# Designing a Minibinder Against the Toxin RelE

An asparagine sits on a strand of the target, just ahead of a loop bearing a phenylalanine and two arginines. Its amide can both donate and accept hydrogen bonds, making it a distinctive landmark on this addiction module toxin, RelE from unclassified Acidobacteriota.

Target sequence: MHVVSHKAIRIFCREHPDASNGLNRWYKVAKRATWASFVEVKQSCNTADFVAPYIVFDVGGNQYRLIAEINFRRQVLFIRSIMTHKEYGKGAWKS

Starting binder, 89 residues: NEEEEELEEDLEFREDNLRYLLFLLPKAYRSYNYYRRLYAAGGYGAAQAAAALALIRAQIKSLIESIYAYIPMIREDRRRLREVRARNQ

In silico complex, binder last:
């Protein structure tokens, strides 16, 4: 998919260097993927969660969450936010 | 300007995705009705029909949830875009 953008990953990794390996691994998977639905996302990333209209990826061994919006027809993935698992659990990202 | 271009991109992305979800929804209902009739007929295929119905119900639920989420998001994106365009004159 076309991932918009790797810059969001670079910025987050400056503040969380231990996220780098997990996020870069996720990025390679997402860039090569041709997911047509959430079911296919789940097959590639079995811990992914659907929180409409977002898809939430579990990155770095459950330490981080990546919030994405996917247009399956256009094959575009927007990275909306990246945060720690703790920050995600608070739910502030939804407001 | 960059803010305007980003809002235009977000709006186009969401509007296109909403149109696609609305295209898929009636197809999912037609598939559901097919398997519902197969299940009601009973017999050997009923267990296979029950499994298909569960998957299609989940698909319809996620389609509806995304459609309902996108409508207010698109309305807000349109409002913000009008404001940004007015400032950039």
């Amino acid at each position: 998919m076309h991932v918009v953008s790797h810059k969001a990953i670079r910025i987050f990794c400056r503040e969380h260097p231990d996220a780098s390996n997990g996020l870069n691994r996720w990025y390679k998977v997402a860039k090569r993927a041709t997911w047509a639905s959430f079911v296919e996302v789940k097959q590639s990333c079995n811990t992914a969660d659907f929180v409409a209209p977002y898809i939430v990826f579990d990155v770095g061994g459950n330490q981080y969450r990546l919030i994405a919006e996917i247009n399956f027809r256009r094959q575009v993935l927007f990275i909306r936010s990246i945060m720690t698992h703790k920050e995600y659990g608070k739910g502030a990202w939804k407001s | 300007n960059e803010e305007e271009e980003e809002l235009e991109e977000d709006l186009e992305f969401r509007e296109d995705n909403l149109r696609y979800l609305l295209f898929l929804l009636p197809k999912a209902y037609r598939s559901y009705n097919y398997y519902r009739r197969l299940y009601a007929a009973g017999g050997y295929g009923a267990a296979q029909a029950a499994a298909a119905l569960a998957l299609i119900r989940a698909q319809i639920k996620s389609l509806i949830e995304s459609i309902y989420a996108y409508i207010p998001m698109i309305r807000e994106d349109r409002r913000r875009l009008r404001e940004v365009r007015a400032r950039n004159q």

Every structure and outcome here is a computed prediction rather than an experimental measurement.

The binder's first helix lies against the target's N71, F78 and nearby arginines, while its second meets the target's F50 and P53. All mutations are in the binder, and each mutant is compared with the working design, the best one so far.

## 1. Position 12

Changing E to H at position 12 leaves predicted binding about the same. The glutamate forms a salt bridge with the target's R74, whereas histidine finds no stable partner. This bridge appears dispensable, but the working design keeps E12.

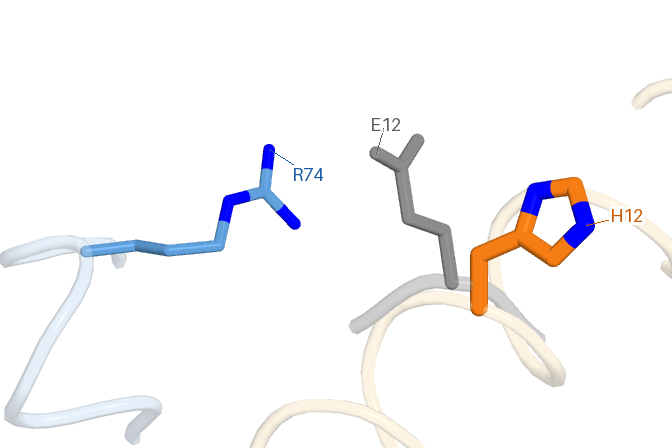
E to H at position 12 near the target's R74, with the old side chain gray, the new one orange and target residues blue. The close-ups each come from a single predicted structure, whose polar contacts are dashed; only those that persist from model to model count as bonds in the text.

## 2. Positions 16 and 70

With D to K at position 16 and Y to N at 70, the mutant is a far poorer predicted binder. It has no reliable modelled placement. In the working design, D16 hydrogen-bonds to the target's N71 and pairs with its R73 and R74, which could repel a lysine. Asparagine also lacks the ring that the binder's Y70 lays against the target's P53 and E69, so either mutation could be responsible.

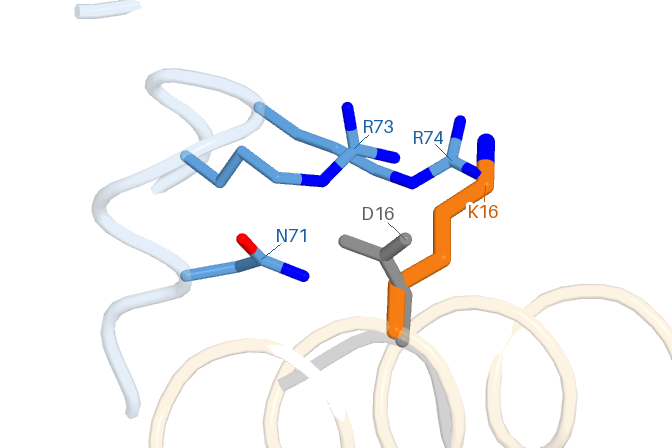
D to K at position 16, laid onto the earlier pose, with the target's N71, R73 and R74.

## 3. Positions 20 and 70

Y to L at position 20 and Y to M at 70 send computed binding sharply down. Again the binder cannot be placed with confidence. The binder's Y20 rests on the target's R73, and its Y70 both packs against and hydrogen-bonds to the target's E69. The replacements remain hydrophobic but offer neither ring nor hydroxyl, which may matter at either position.

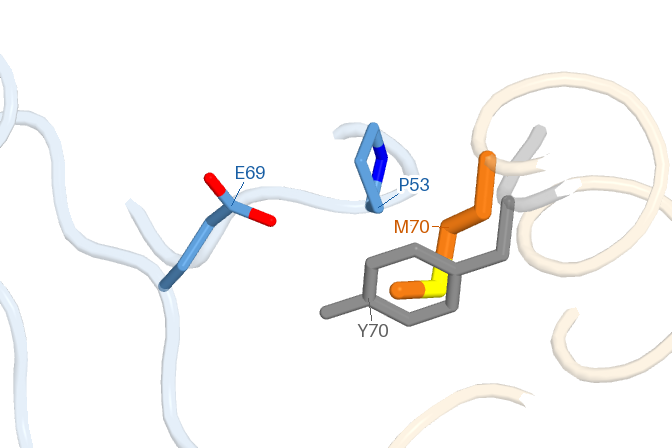
Y to M at position 70, with the target's P53 and E69.

## 4. Positions 12 and 13

Together, E to L at position 12 and F to L at 13 make little difference to predicted binding. The bridge to the target's R74 disappears. Phenylalanine spans the target's E69, I70, N71, V76 and F78; leucine keeps only the F78 packing and a backbone hydrogen bond to N71. The binder's R14 newly packs on the target's E69. An aromatic ring seems unnecessary at 13, though neither mutation is adopted.

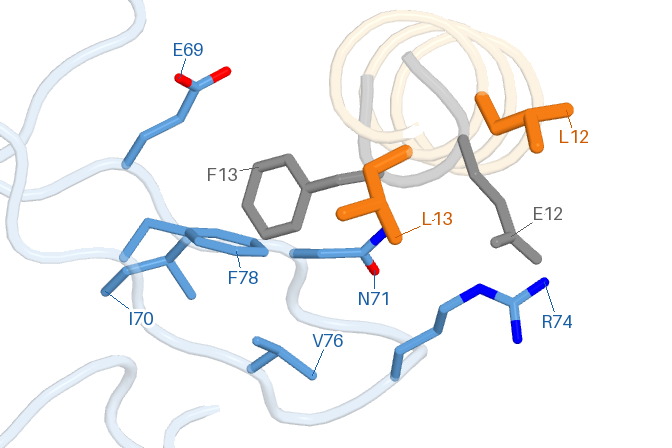
F to L at position 13 and E to L at 12, with the target's E69, I70, N71, R74, V76 and F78.

## 5. Positions 13, 17, 65 and 70

The combination of F to W at position 13, N to L at 17, E to W at 65 and Y to K at 70 is computed to be highly unfavorable. No dependable complex emerges. Tryptophan might crowd the target's strands at 13, or its F50 and A52, which E65 only grazes. Leucine cannot reproduce N17's hydrogen bond to the target's I70 backbone, and the tyrosine ring at 70 is gone. These effects cannot be separated.

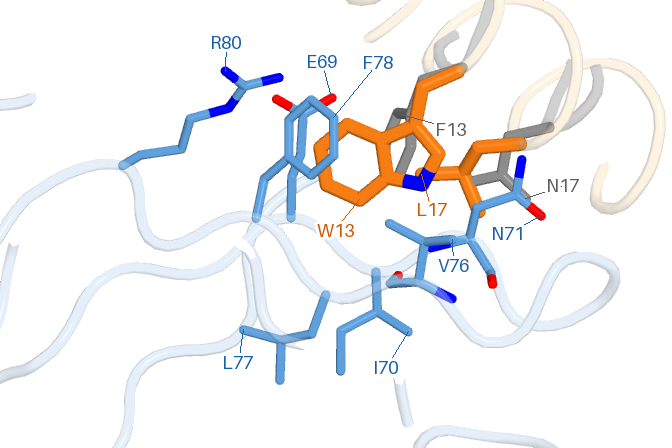
F to W at position 13 and N to L at 17, laid onto the earlier pose, with target residues including I70, N71 and F78.

## 6. Positions 10, 13, 69 and 70

A mutant carrying D to N at position 10, F to L at 13, A to F at 69 and Y to F at 70 is predicted to bind worse. The salt bridge from position 10 to the target's R80 becomes a hydrogen bond. The binder's F70 keeps its packing but cannot hydrogen-bond to the target's E69. L13 still lies on the target's F78, and the binder's F69 reaches the target's A52 as well as P53. The weakened polar contacts may outweigh that added packing.

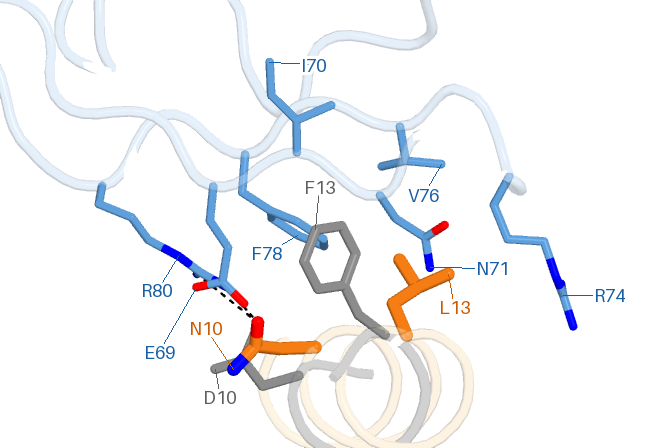
F to L at position 13 and D to N at 10, with target residues including N71, F78 and R80.

## 7. Positions 9, 10, 12 and 14

E to A at position 9, D to A at 10, E to M at 12 and R to K at 14 are predicted to diminish binding greatly. Positions 9, 10 and 12 let go of the target's F78, R80 and R74, respectively. Lysine only brushes the target's E69, where arginine made a salt bridge, and the binder's D16 loses its bridge to the target's R73. Stripping away so much charge pairing probably loosens the first helix.

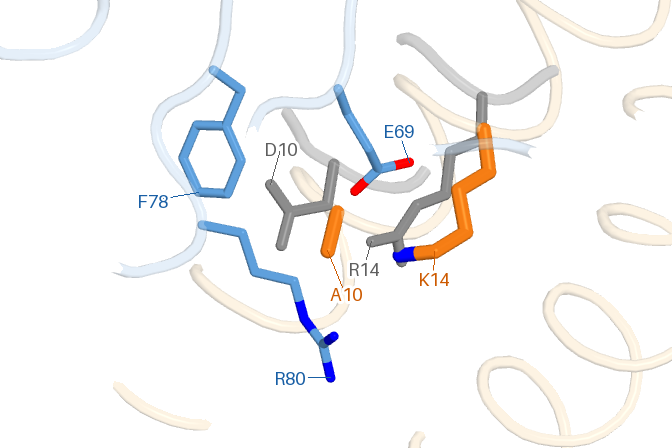
R to K at position 14 and D to A at 10, with the target's E69, F78 and R80.

## 8. Position 13

F to M at position 13 gives a better predicted binder. Methionine gives up packing on the target's I70 and V76 but retains its E69, N71 and F78, including the backbone hydrogen bond to N71. A flexible chain may fit these strands more comfortably than a rigid ring. The binder's R14 gains packing on the target's E69, but it also did so in mutants 4 and 6, so the contacts do not fully explain the gain. M13 joins the working design.

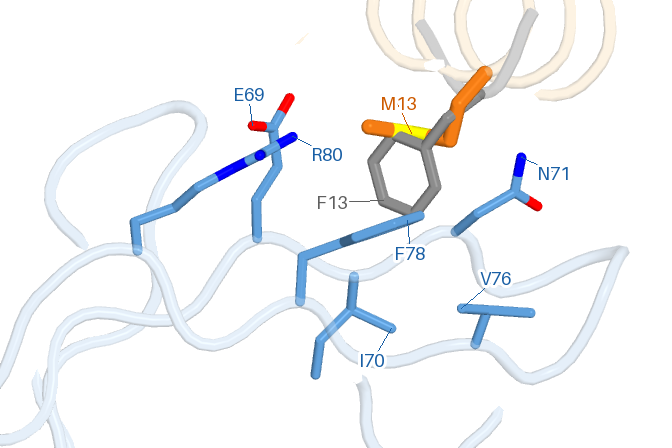
F to M at position 13, with the target's E69, I70, N71, V76, F78 and R80.

## 9. Positions 58 and 62

Computed binding goes up markedly with A to L at position 58 and S to T at 62. Alanine scarcely reaches the target's V39, while leucine packs on both V39 and F38. Threonine keeps serine's contact with the target's F50 and also meets F38. The extra carbon atoms plausibly cover a hydrophobic patch that small residues left open. Both mutations are carried forward, with their individual shares unknown.

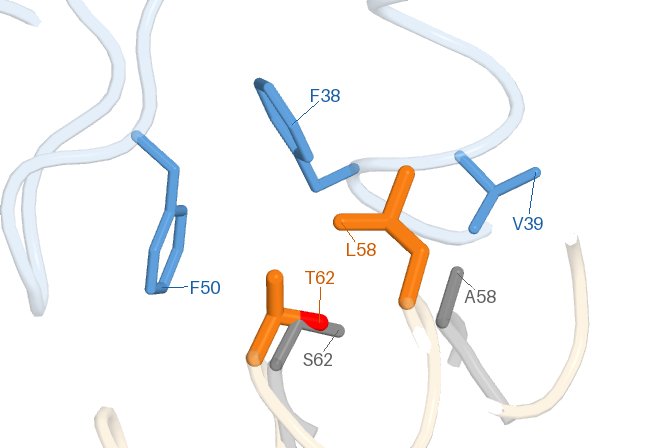
S to T at position 62 and A to L at 58, with the target's F38, V39 and F50.

## 10. Positions 49 and 80

A to L at position 49 and R to E at 80 have no appreciable effect on computed binding. Neither binder position makes lasting contact with the target before or after, which likely explains why even a charge reversal passes unnoticed. The working design stands.

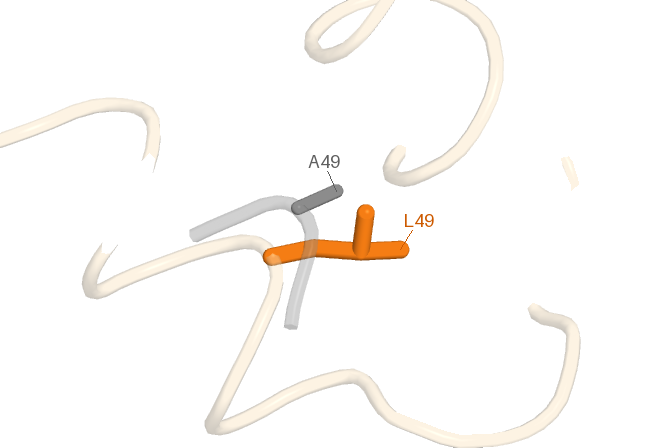
A to L at position 49, with no target residue near enough to draw.

## 11. Position 73

The mutant with M to L at position 73 is predicted to bind about as well as the working design. Both side chains rest on the target's P53, whose nonpolar ring seems to accept either shape. The binder keeps methionine.

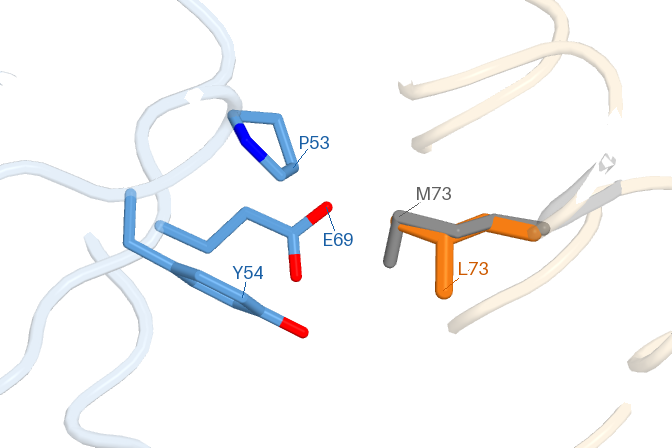
M to L at position 73, with the target's P53, Y54 and E69.

## 12. Position 20

Y to Q at position 20 is computed to be roughly neutral. Tyrosine by now packs on the target's F72 and R73, and glutamine retains only R73. The binder's M13 loses its hydrogen bond to the target's N71, E65 leaves the target's F50, and R19 approaches the like-charged target R74. The contacts do not show why these changes cost so little. Y20 stays, though its ring appears optional.

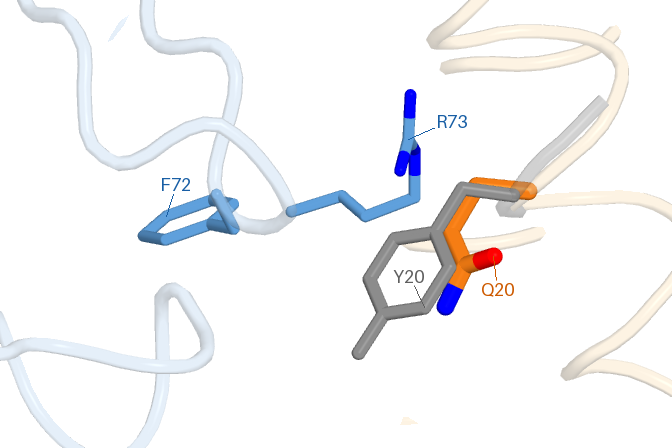
Y to Q at position 20, with the target's F72 and R73.

## 13. Positions 10, 12, 16 and 55

D to E at position 10, E to Q at 12, D to Q at 16 and L to K at 55 yield a poorer predicted binder. E10 still pairs with the target's R80, and K55 still packs on its V39. However, Q12 loses contact, Q16 retains just a hydrogen bond to the target's R74, and M13's bond to the target's N71 disappears. Since position 12 tolerates substitution, losing the charge at 16 is a likely contributor.

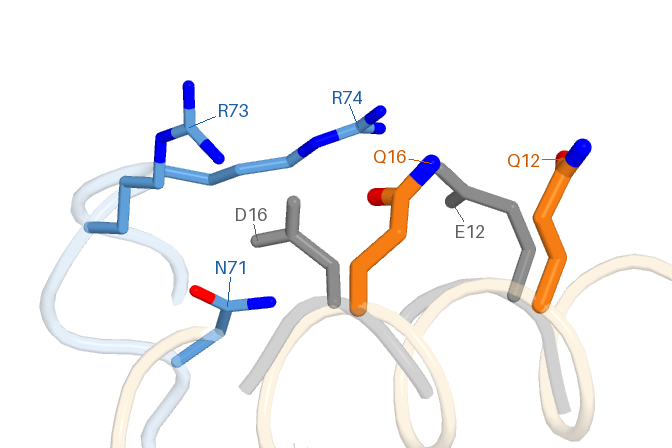
D to Q at position 16 and E to Q at 12, with the target's N71, R73 and R74.

## 14. Positions 9, 58, 59 and 69

With E to F at position 9, L to Q at 58, Q to I at 59 and A to V at 69, the binder is predicted to bind far worse. F9 gains packing on the target's V76 and F78, but Q58 abandons its F38 and V39, I59 makes no lasting contact, and V69 keeps its P53 without A52. The binder's T62, Y20 and E65 also slip off the target's F38, F72 and F50, respectively. Uncovering the hydrophobic patch is a plausible main cause.

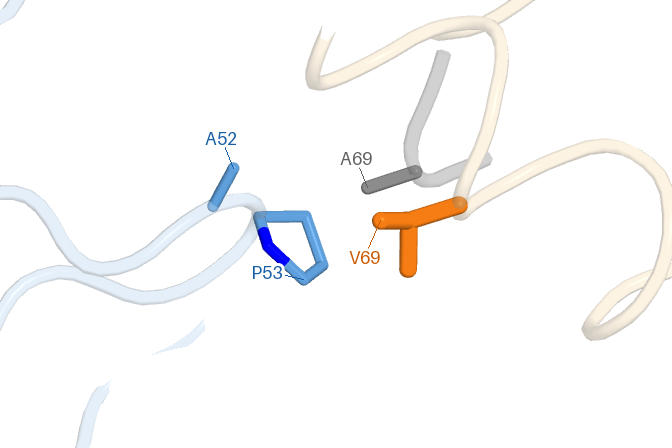
A to V at position 69, with the target's A52 and P53.

## 15. Positions 10, 12, 55 and 73

Computed binding goes down after D to E at position 10, E to D at 12, L to I at 55 and M to A at 73. Both acids keep their salt bridges, to the target's R80 and R74. Yet isoleucine only skims the target's V39, alanine falls short of its P53, and the binder's Y20 leaves the target's F72. Lost packing therefore looks the likelier explanation.

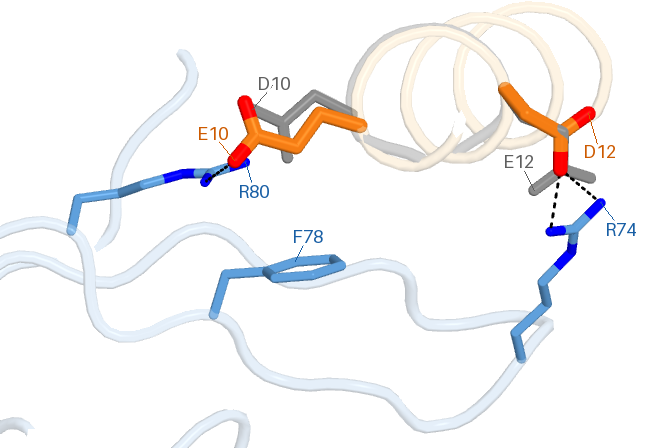
D to E at position 10 and E to D at 12, with the target's R74, F78 and R80.

## 16. Positions 10, 12, 20 and 65

D to E at position 10, E to K at 12, Y to L at 20 and E to D at 65 are computed to be strongly unfavorable. E10 now hardly reaches the target's R80, K12 has no partner, L20 loses the target's F72, and D65 only grazes its F50 and A52. The binder's M13 and D16 lose their hydrogen bonds to the target's N71, and D16 its bridge to the target's R73. A lysine near the arginine-rich loop may help unsettle this network.

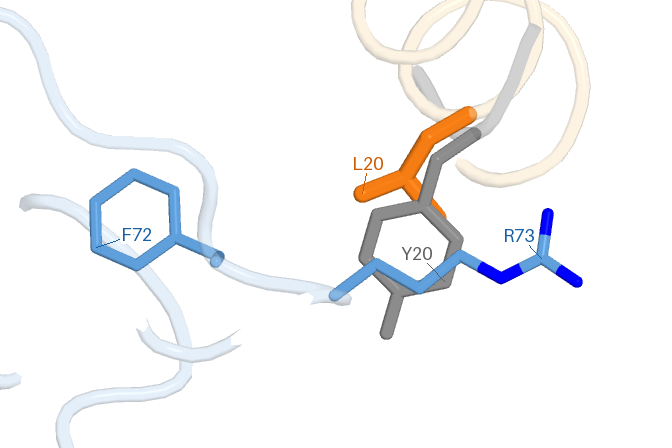
Y to L at position 20, with the target's F72 and R73.

## 17. Positions 9, 17, 55 and 59

E to L at position 9, N to S at 17, L to D at 55 and Q to H at 59 are predicted to boost binding. Leucine packs on the target's F78, which glutamate by now only brushes. Serine hydrogen-bonds to the target's N71, replacing asparagine's bond to the I70 backbone. D55 maintains packing on the target's V39, H59 lightly touches its S37 and V39, and E65 loses packing on its F50. The new hydrophobic contact and relocated hydrogen bond could each help, and all four mutations are kept.

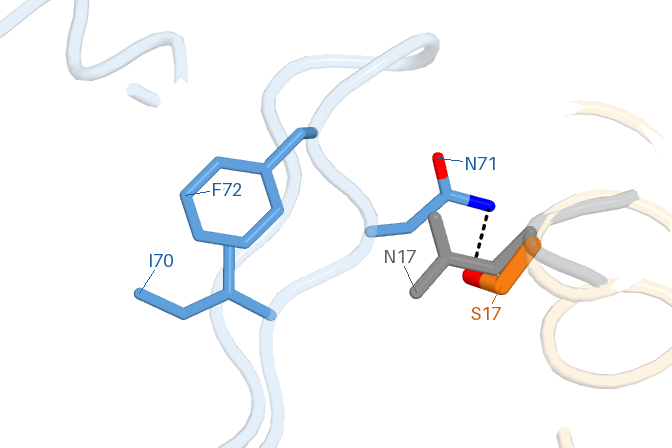
N to S at position 17, with the target's I70, N71 and F72.

## What the predictions favor

Mutant 17 is the best design overall, with a confidently modelled interface and far better predicted binding than the start. It carries L9, M13, S17, D55, L58, H59 and T62.

Final sequence: NEEEEELELDLEMREDSLRYLLFLLPKAYRSYNYYRRLYAAGGYGAAQAAAALADIRLHIKTLIESIYAYIPMIREDRRRLREVRARNQ

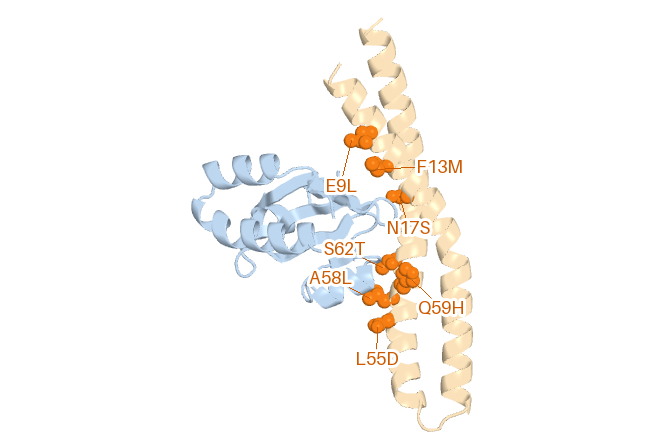
The final complex, with the target pale blue, the binder pale orange and side chains that differ from the start as orange spheres.

On the first helix, the predictions favor nonpolar side chains against the target's F78: methionine at 13, whose benefit is shown alone, and possibly leucine at 9. Around them lie complementary polar groups, with the binder's D10 facing the target's R80, R14 facing its E69, D16 facing its N71, R73 and R74, and S17 facing its N71. Positions 12 and 20 tolerate some substitutions.

On the second helix, they favor leucine at 58 and threonine at 62 over the target's F38, V39 and F50. The target's P53 is well served by alanine at 69, tyrosine at 70 and methionine or leucine at 73. That tyrosine also hydrogen-bonds to the target's E69, and every mutant replacing it has lower predicted binding, though it is never changed alone.

The changes to avoid, all inferred from combined mutations, are removing the acid at 16, placing lysine beside the target's arginine loop, stripping several salt bridges at once, making position 58 polar and shortening position 73 to alanine.